# Reading an Antibody Interface, Edit by Edit

The target is a PemK/MazF family toxin from a Campylobacteraceae bacterium, part of a bacterial toxin-antitoxin system. The binder is an antibody Fv, with one heavy-chain and one light-chain variable domain. Residues are numbered sequentially along each chain shown, not by an antibody numbering scheme.

Target: MKRIEQGDIYLVNFGRKYNSEIGKIRPAVIVQHDMLNRTLPHVRYKGVLVVPLTTDDVITEYKITVSKRENLHKDSFIIANWICTIDYTHILFEKGRLTKLRAQEIEELKKRICALM

Starting design: VH: EVQLQESGPSLVKPSQTLSLTCSVTGDSITNHKWSWIRKFPGNKLEYMGYIRYSGSTFYHPSLKSRISITRDTSKNQYYLQLNSVTTEDTATYYCARSDLEYWGQGTSVTVSS VL: DIVLTQSPATLSVTPGDSVSLSCRASQSIRFYLHWYQQKSHESPRLLIKYADLLESGIPSRFSGSGSGTDFTLSINSVETEDFGMYFCQQDLDDDLTFGGGTKLEIK

In silico complex, binder last:
């Protein structure tokens, strides 16, 4: 079972979208705490909390910019209010990890997510 | 459901400006990036450029001196202007959402004297 | 510009045949290769994203493979509705390009 860590960015297959907006296959950042990530091999339900990225320059206060780097080949934006749970098997590990958020970026994302509640 | 429809003249004279409109229904154009693509006689496709949520643009380098993509968010429309056209700009023009999943039906434009 | 070269230019087949269409990139595009179908008088239709990921609603007889510079679209047991043009497209960066197309036609 491939190990994942908070802040990792992978391609994720979200499947067919609801009538609005997060597309089918796009980069997503793993936002759940690494304690949860370490327990995945030992639980029956392998849900993973993620936030999708977009290359669309959405005007919102919940946006975090991630400049292209490593295997993330386009400048991208994390849209914090698009947080969702996906099945571990929907992470496209064969395409490789695209990049990983810096610690400061992770803390900013957590602030934006908490501000939604 | 997102739908796109191109409109504009089917005939343009050389050296004039080609102006096309894409009308979008089923979503706001401020929610996505929007593209123009053209297909030449002989089935060659060329990506022309896009306009972002913010209104900023990207243009294919070969067209950068002649192309302009703009929008009117109140009409939910975005536009292509191509200056100084020649007969080599004769093509079918498509508007599309930038993920290229949703395309308009295309509009045929002939550049001829 | 990244050049995508599709071959063959034309492929004549009988319904029921299995076929493979080639797309070759002038430099590595890793997995950033997508496949489209365009029938006469229609807009392009997305078939496959990221070299091998089949779009929802596309029949399972379509599949994609490859990475880097060499990519293949396969159609297992061609049906009459499959005839038309097929294009590959890369989006490694914002300056995306299309292949020249392969025409799939009835023999």
């Amino acid at each position: 079972m491939k190990r994942i860590e908070q802040g990792d960015i992978y391609l994720v297959n979200f499947g067919r979208k609801y009538n609005s907006e997060i597309g089918k296959i796009r980069p997503a950042v793993i936002v759940q705490h690494d304690m949860l990530n370490r327990t995945l091999p030992h639980v029956r339900y392998k849900g993973v909390l993620v936030v999708p990225l977009t290359t669309d320059d959405v005007i919102t206060e919940y946006k975090i910019t991630v400049s292209k780097r490593e295997n993330l080949h386009k400048d991208s934006f994390i849209i914090a209010n698009w947080i969702c749970t996906i099945d571990y098997t929907h992470i496209l590990f064969e395409k490789g990890r695209l990049t990983k958020l810096r610690a400061q970026e992770i803390e900013e994302l957590k602030k934006r997510i908490c501000a939604l509640m | 459901e997102v739908q796109l429809q191109e409109s504009g003249p089917s005939l343009v004279k050389p050296s004039q400006t080609l102006s096309l409109t894409c009308s979008v229904t089923g979503d706001s154009i401020t929610n996505h990036k929007w593209s123009w693509i053209r297909k030449f006689p002989g089935n060659k496709l060329e990506y022309m450029g896009y306009i972002r949520y913010s209104g900023s643009t990207f243009y294919h380098p070969s067209l950068k001196s002649r192309i302009s993509i703009t929008r009117d968010t109140s009409k939910n429309q975005y536009y292509l202007q191509l200056n100084s056209v020649t007969t080599e700009d004769t093509a079918t023009y498509y508007c599309a959402r930038s993920d290229l999943e949703y395309w308009g039906q295309g509009t045929s434009v002939t550049v001829s004297s | 510009d990244i050049v995508l070269t599709q071959s063959p230019a034309t492929l004549s087949v009988t319904p029921g045949d299995s076929v493979s269409l080639s797309c070759r990139a002038s430099q590595s595009i890793r997995f950033y290769l997508h496949w489209y179908q365009q029938k006469s008088h229609e807009s392009p239709r997305l078939l496959i994203k990221y070299a091998d990921l089949l779009e929802s609603g596309i029949p399972s007889r379509f599949s994609g493979s490859g990475s880097g510079t060499d990519f293949t679209l396969s159609i297992n047991s061609v049906e009459t509705e499959d005839f038309g043009m097929y294009f590959c497209q890369q989006d490694l960066d914002d300056d995306l390009t299309f292949g020249g197309g392969t025409k799939l036609e009835i023999k």

Every structure and every binding effect described here is computed; nothing was measured in a laboratory.

In the starting model, the heavy chain covers the target loop from T55 to V58. Heavy-chain K33 hydrogen-bonds to target T55 and lies against D56, while heavy-chain R52, Y53 and S54 gather around D57. The light chain covers a mixed patch. Its F31 and Y50 rest on target L11, with F31 also touching K95 and Y50 touching I25. Light-chain R30 and Y32 meet N71 and H73, and three light-chain acids pair with target lysines: D52 with K95, E55 with K24, and D91 with K74.

Each step below tests edits on the best design so far, called the working design.

## 1. Heavy-chain K33→R and E101→D

What happens when K33 in CDR-H1 becomes arginine and E101 in CDR-H3 becomes aspartate? The pair is predicted to leave binding about unchanged, so the working design stays as it is. K33 hydrogen-bonds to target T55 and lies against D56. R33 gives up the T55 bond and forms a salt bridge with D56, but it also comes near the like-charged K74. That new attraction and repulsion may roughly cancel. Residue 101 has no steady target contact in either version.

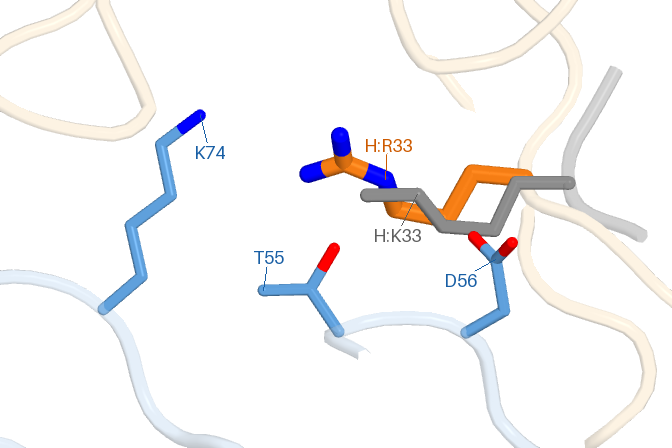
Heavy-chain K33→R, with the old side chain in gray, the new one in orange and target residues T55, D56 and K74 in blue. The close-ups each come from a single predicted structure, whose polar contacts are dashed; the text counts only contacts that most of the models share.

## 2. Heavy-chain R52→H and light-chain Y50→G

What if R52 in CDR-H2 becomes histidine while Y50 in CDR-L2 becomes glycine? Together, the edits are predicted to destabilize the complex severely, and neither is kept. R52 lies along target D57. Y50 covers target L11 and I25, and its backbone hydrogen-bonds to K95. The edited model settles on no dependable placement, so there are no new contacts to compare. Glycine has no side chain to cover the greasy pair, a likely part of the problem, but the two edits cannot be separated.

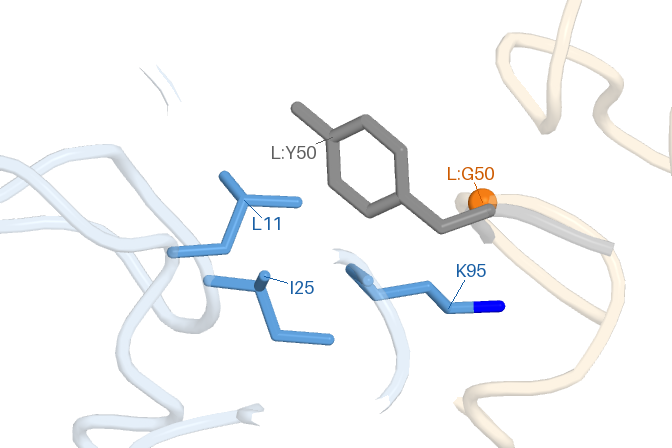
Light-chain Y50→G, laid onto the earlier design's pose, with target residues L11, I25 and K95.

## 3. Light-chain D91→R

What does arginine do in place of D91, in CDR-L3? This single edit is predicted to bind far worse, and the working design keeps its aspartate. D91 forms a salt bridge with target K74 and rests against it. Arginine reverses the charge, so attraction probably turns into repulsion. No trustworthy arrangement of R91 emerges from the model.

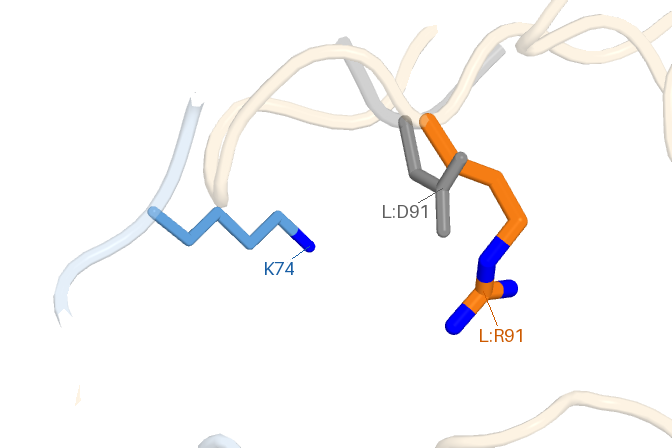
Light-chain D91→R beside target residue K74.

## 4. Heavy-chain K33→H

How does histidine fare at position 33 of CDR-H1? The complex is predicted to be strongly destabilized, and the edit is dropped. In the working design, K33 bonds to target T55, lies against D56 and also hydrogen-bonds to D56 through its backbone. With H33 the predicted placement is too uncertain to read, so the contacts do not show why histidine does so poorly.

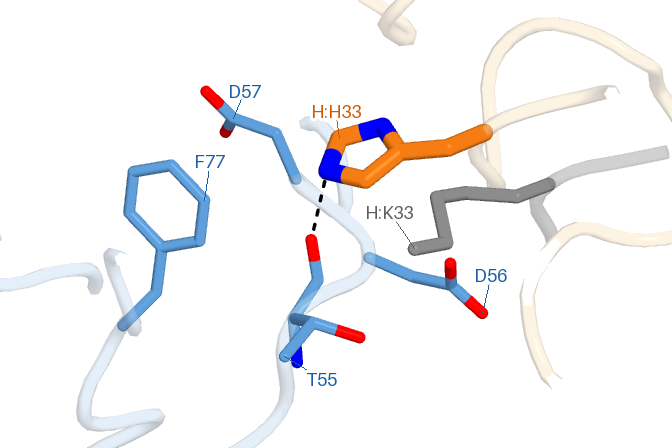
Heavy-chain K33→H, with target residues T55, D56, D57 and F77.

## 5. Light-chain D93→E

What changes when D93, in CDR-L3, becomes glutamate? The edit is predicted to stabilize the complex by a large margin, and E93 enters the working design. D93 only grazes target K74; E93 grazes K68, H73 and K74. Glutamate keeps the negative charge on a longer side chain, which plausibly suits this lysine-bearing surface better. Across the interface, heavy-chain R52 gains a salt bridge with target D57, and the backbone of heavy-chain Y53 gains hydrogen bonds to D56 and D57. The backbone bond from heavy-chain K33 to D56 is lost.

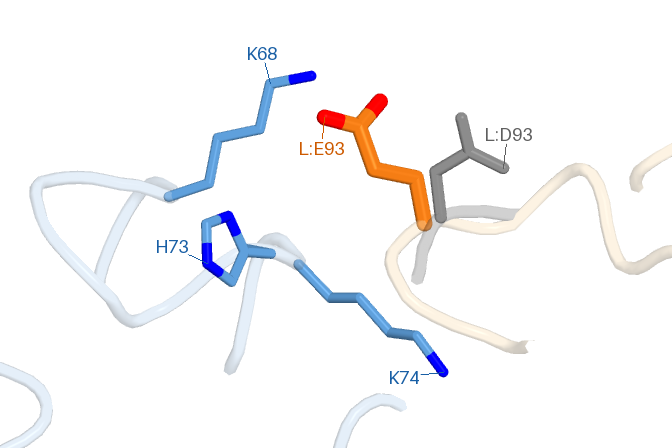
Light-chain D93→E, with target residues K68, H73 and K74.

## 6. Light-chain L53→I and D95→L

What follows when L53 in CDR-L2 becomes isoleucine and D95 in CDR-L3 becomes leucine? The pair is predicted to bind better, and both edits join the working design. Residue 53 rests on target I25 before and after, one greasy side chain replacing another. Residue 95 makes no steady target contact either way. A salt bridge from heavy-chain E101 to target K24 even disappears, so the contacts do not explain the gain, and neither edit can claim it.

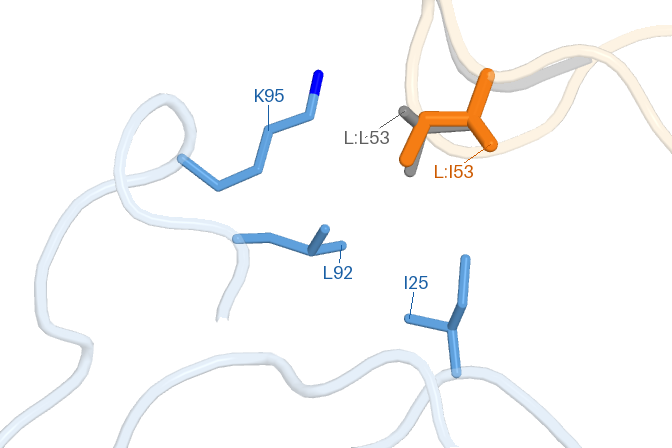
Light-chain L53→I, with target residues I25, L92 and K95.

## 7. Heavy-chain H32→R

What if H32, in CDR-H1, becomes arginine? Binding is predicted to be worse, and the working design keeps histidine. H32 lightly touches target E21 and D56. R32 instead sits close to target K24 and R26, both positively charged like itself, so repulsion is a reasonable suspect. Heavy-chain D99 also loses its salt bridge with K24, and the backbone of heavy-chain Y53 loses its bond to D57.

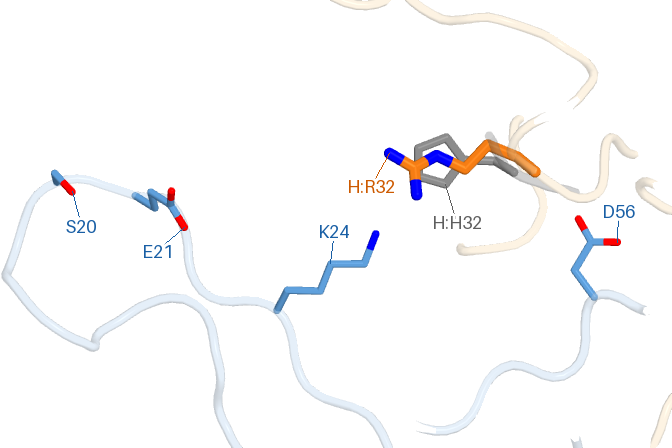
Heavy-chain H32→R, with target residues S20, E21, K24 and D56.

## 8. Light-chain R30→N and Y50→S

What do asparagine at R30, in CDR-L1, and serine at Y50, in CDR-L2, do together? They are predicted to destabilize the complex strongly, and the working design is unchanged. R30 is busy: its side chain hydrogen-bonds to the target backbone at N71 and K95 and to H73. Y50 covers target L11 and I25. Both replacements are smaller, so they probably cannot fill the same roles. The model gives no firm placement for either, and the damage cannot be divided between them.

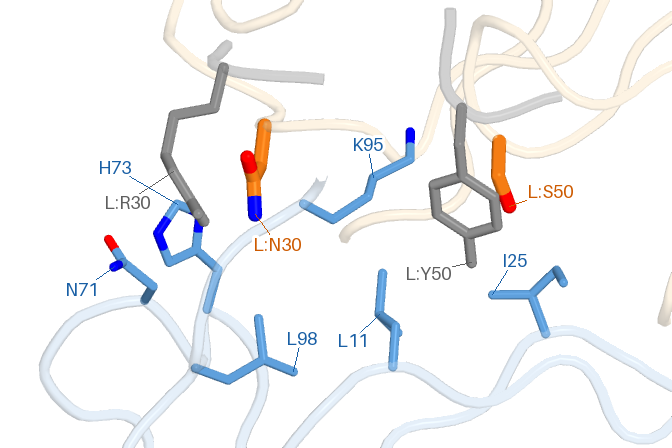
Light-chain R30→N and Y50→S, with target residues L11, I25, N71, H73, K95 and L98.

## 9. Heavy-chain S56→A and light-chain I53→L

What happens when S56 in CDR-H2 becomes alanine and I53 in CDR-L2 returns to leucine? The combination is predicted to bind far worse and is set aside. S56 hydrogen-bonds to target D57; alanine, with no polar group on its side chain, cannot. L53 still rests on target I25 and adds K95. Heavy-chain R52 also lets go of D57, while heavy-chain E101 gains a salt bridge with K24. The loosened hold on D57 is a likely factor, though the edits came as a pair.

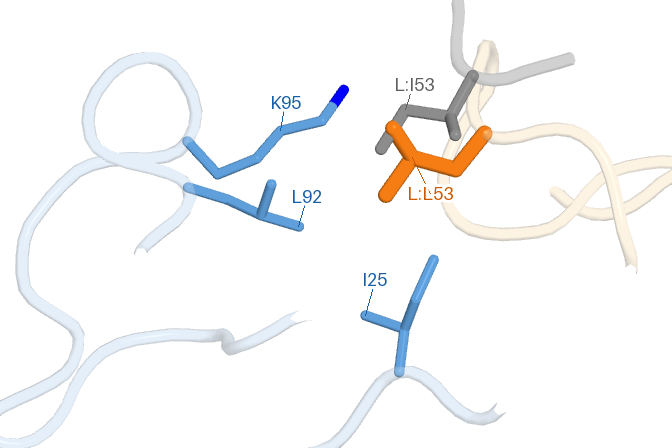
Light-chain I53→L, with target residues I25, L92 and K95.

## 10. Heavy-chain R97→K

Does lysine serve as well as R97, at the start of CDR-H3? It is predicted to bind worse, so arginine stays. Neither residue steadily touches the target, and both are positively charged. Elsewhere, light-chain R30 loses its bond to target H73 and heavy-chain K33 drifts near the like-charged K74, but light-chain D91 gains a salt bridge with K74. These mixed shifts do not clearly explain the result.

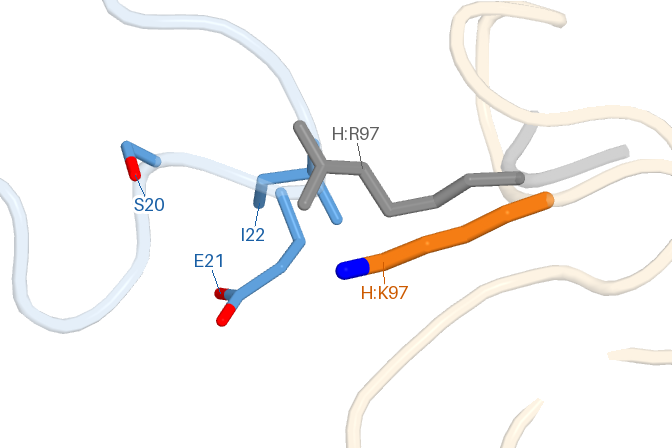
Heavy-chain R97→K, with target residues S20, E21 and I22.

## 11. Heavy-chain S54→G and light-chain F31→V

What if S54 in CDR-H2 becomes glycine and F31 in CDR-L1 becomes valine? A large predicted loss of binding follows, and neither edit is carried forward. S54 hydrogen-bonds to target D57 through both side chain and backbone; G54 merely brushes it. F31 spans target L11 and K95, whereas V31 keeps only K95. Valine is smaller and has no aromatic ring, which may explain the lost reach, but this pair cannot show which edit costs more.

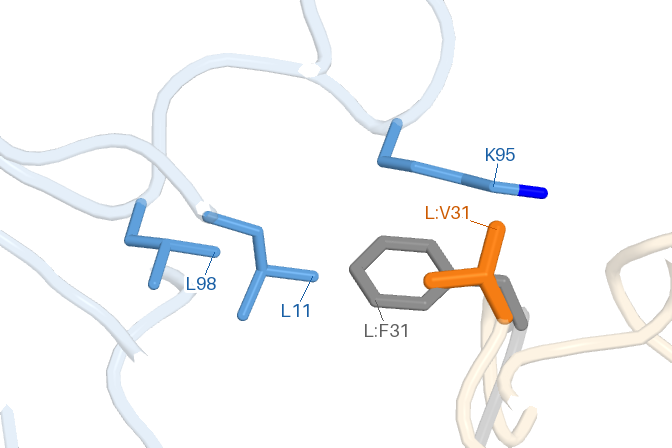
Light-chain F31→V, with target residues L11, K95 and L98.

## 12. Heavy-chain H32→T and light-chain E93→W

How do threonine at H32, in CDR-H1, and tryptophan at E93, in CDR-L3, perform together? The two are predicted to destabilize the complex greatly, and the working design holds. T32 gains a hydrogen bond to target D56. W93 lies against target H73 but gives up the negative charge that E93 holds near K74, a possible cost. Heavy-chain R52 loses its salt bridge with D57 as well. The blame remains shared.

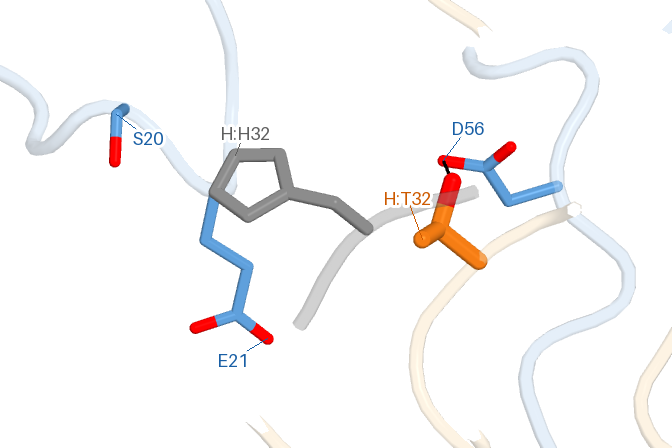
Heavy-chain H32→T, with target residues S20, E21 and D56.

## 13. Heavy-chain Y53→I and light-chain D52→R

What results from isoleucine at Y53, in CDR-H2, plus arginine at D52, in CDR-L2? The complex is predicted to bind far worse, and both edits are discarded. Y53 rests on target V58 and I59, and its backbone bonds to D56 and D57. D52 forms a salt bridge with target K95, which arginine would more likely repel. The new placement is unreliable, and the pair leaves each edit's share unknown.

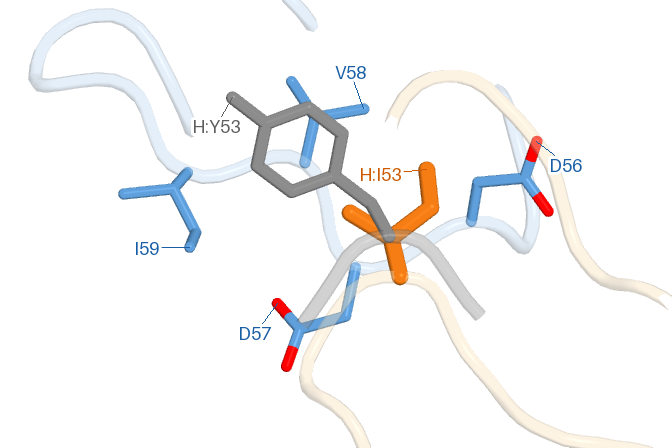
Heavy-chain Y53→I, with target residues D56, D57, V58 and I59.

## 14. Light-chain Y50→F and D52→N

What if Y50 becomes phenylalanine and D52 becomes asparagine, both in CDR-L2? Predicted binding is essentially level, and the working design is retained. F50 keeps every contact of Y50: target L11 and I25, plus the backbone bond to K95. N52 replaces the salt bridge to K95 with a hydrogen bond. The preserved ring and polar contact probably account for the small net effect.

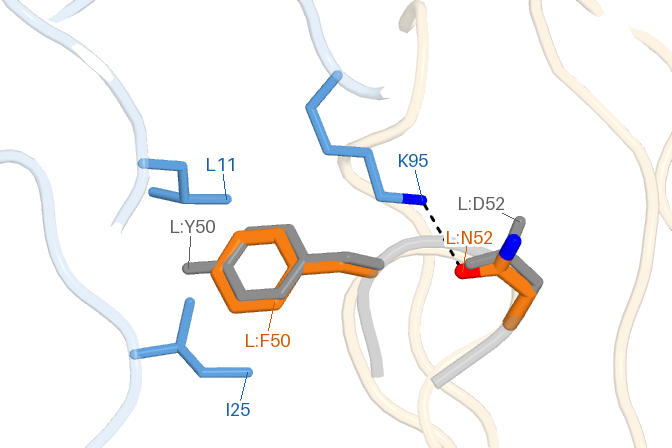
Light-chain Y50→F and D52→N, with target residues L11, I25 and K95.

## 15. Light-chain F31→I

What does isoleucine alone do at F31, in CDR-L1? It is predicted to destabilize the complex by a wide margin, and phenylalanine stays. F31 touches target L11 and K95; I31 holds on to K95 only. Isoleucine is greasy but not aromatic, so the flat ring itself seems to matter here. A new bond from light-chain R30 to target N71 does not make up for it.

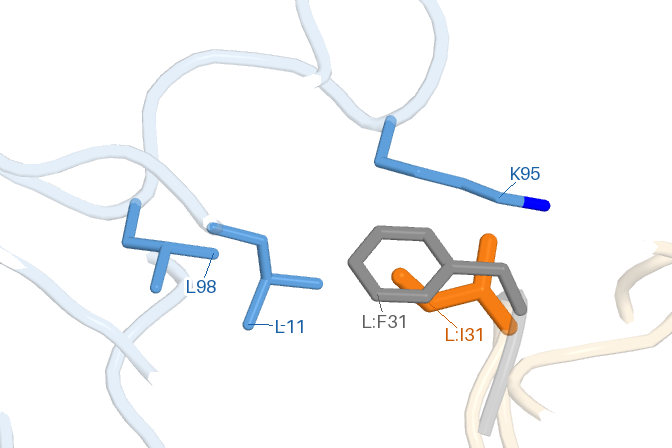
Light-chain F31→I, with target residues L11, K95 and L98.

## 16. Heavy-chain K33→P and G55→E

What happens when K33 in CDR-H1 becomes proline and G55 in CDR-H2 becomes glutamate? The pair is predicted to stabilize the complex, a plain gain, and both edits enter the working design. P33 still rests against target D56 but drops the T55 hydrogen bond. Residue 55 has no steady target contact before or after, and heavy-chain D99 loses its salt bridge with K24. The contacts therefore leave the improvement unexplained, and the credit cannot be split.

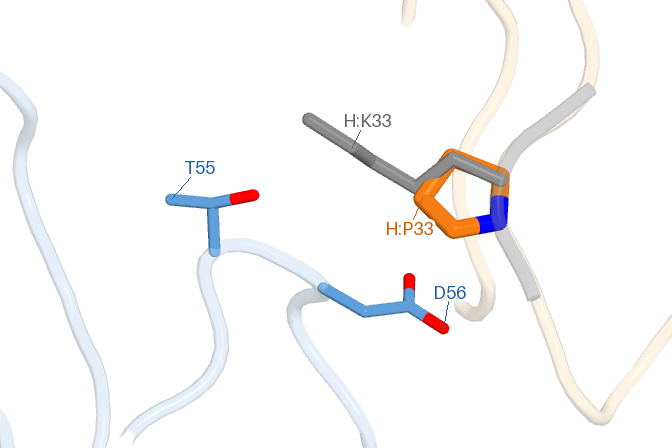
Heavy-chain K33→P, with target residues T55 and D56.

## 17. Light-chain R30→H and Y32→L

How do histidine at R30 and leucine at Y32, both in CDR-L1, compare with the originals? They are predicted to bind far worse, and the working design does not change. R30 bonds to the target backbone at N71 and K95 and to H73, while Y32 rests on H73. Leucine lacks tyrosine's aromatic ring, and histidine is shorter than arginine, so both roles may suffer. The model offers no reliable new arrangement, and the edits remain entangled.

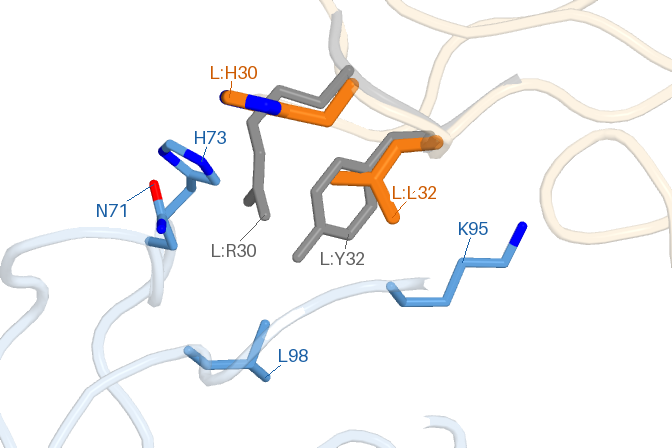
Light-chain R30→H and Y32→L, laid onto the earlier design's pose, with target residues N71, H73, K95 and L98.

## The final design

The best design overall is the working design after step 16. It carries heavy-chain K33→P and G55→E with light-chain L53→I, D93→E and D95→L, and it is predicted to bind far better than the start.

Final design: VH: EVQLQESGPSLVKPSQTLSLTCSVTGDSITNHPWSWIRKFPGNKLEYMGYIRYSESTFYHPSLKSRISITRDTSKNQYYLQLNSVTTEDTATYYCARSDLEYWGQGTSVTVSS VL: DIVLTQSPATLSVTPGDSVSLSCRASQSIRFYLHWYQQKSHESPRLLIKYADILESGIPSRFSGSGSGTDFTLSINSVETEDFGMYFCQQDLEDLLTFGGGTKLEIK

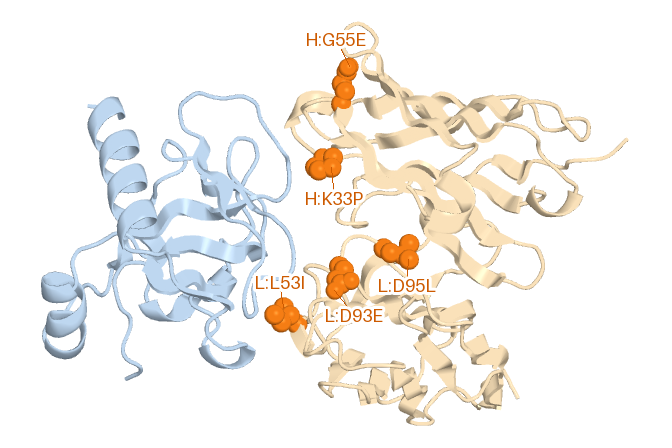
The whole final complex, with the target in pale blue, the binder in pale orange and the side chains that differ from the start as orange spheres.

## What this target wants from a binder

On the light chain, the predictions favor an aromatic ring at position 31, against target L11 and K95; isoleucine alone costs a great deal. Position 50 also appears to want a ring over L11 and I25: phenylalanine is tolerated, while glycine and serine appear only in failing pairs. R30 and Y32 serve N71 and H73, though their replacements were never tested alone.

Charge is the other theme. Target K24, K74 and K95 favor acidic partners. D91 should not become arginine, and glutamate is favored at 93. At 52, aspartate or asparagine looks acceptable, while arginine fails in a pair. Arginine at heavy-chain 32, near K24 and R26, is also disfavored.

On the heavy chain, R52, Y53, S54 and S56 hold the target's D56 to I59 stretch through charge, hydrogen bonds and tyrosine's broad surface. Keeping them is the cautious choice, since each was changed only alongside another edit. Position 33 resists a simple rule: arginine is neutral in its pair, histidine is poor, and proline is favored together with G55→E. R97 is best kept, even though it makes no steady target contact.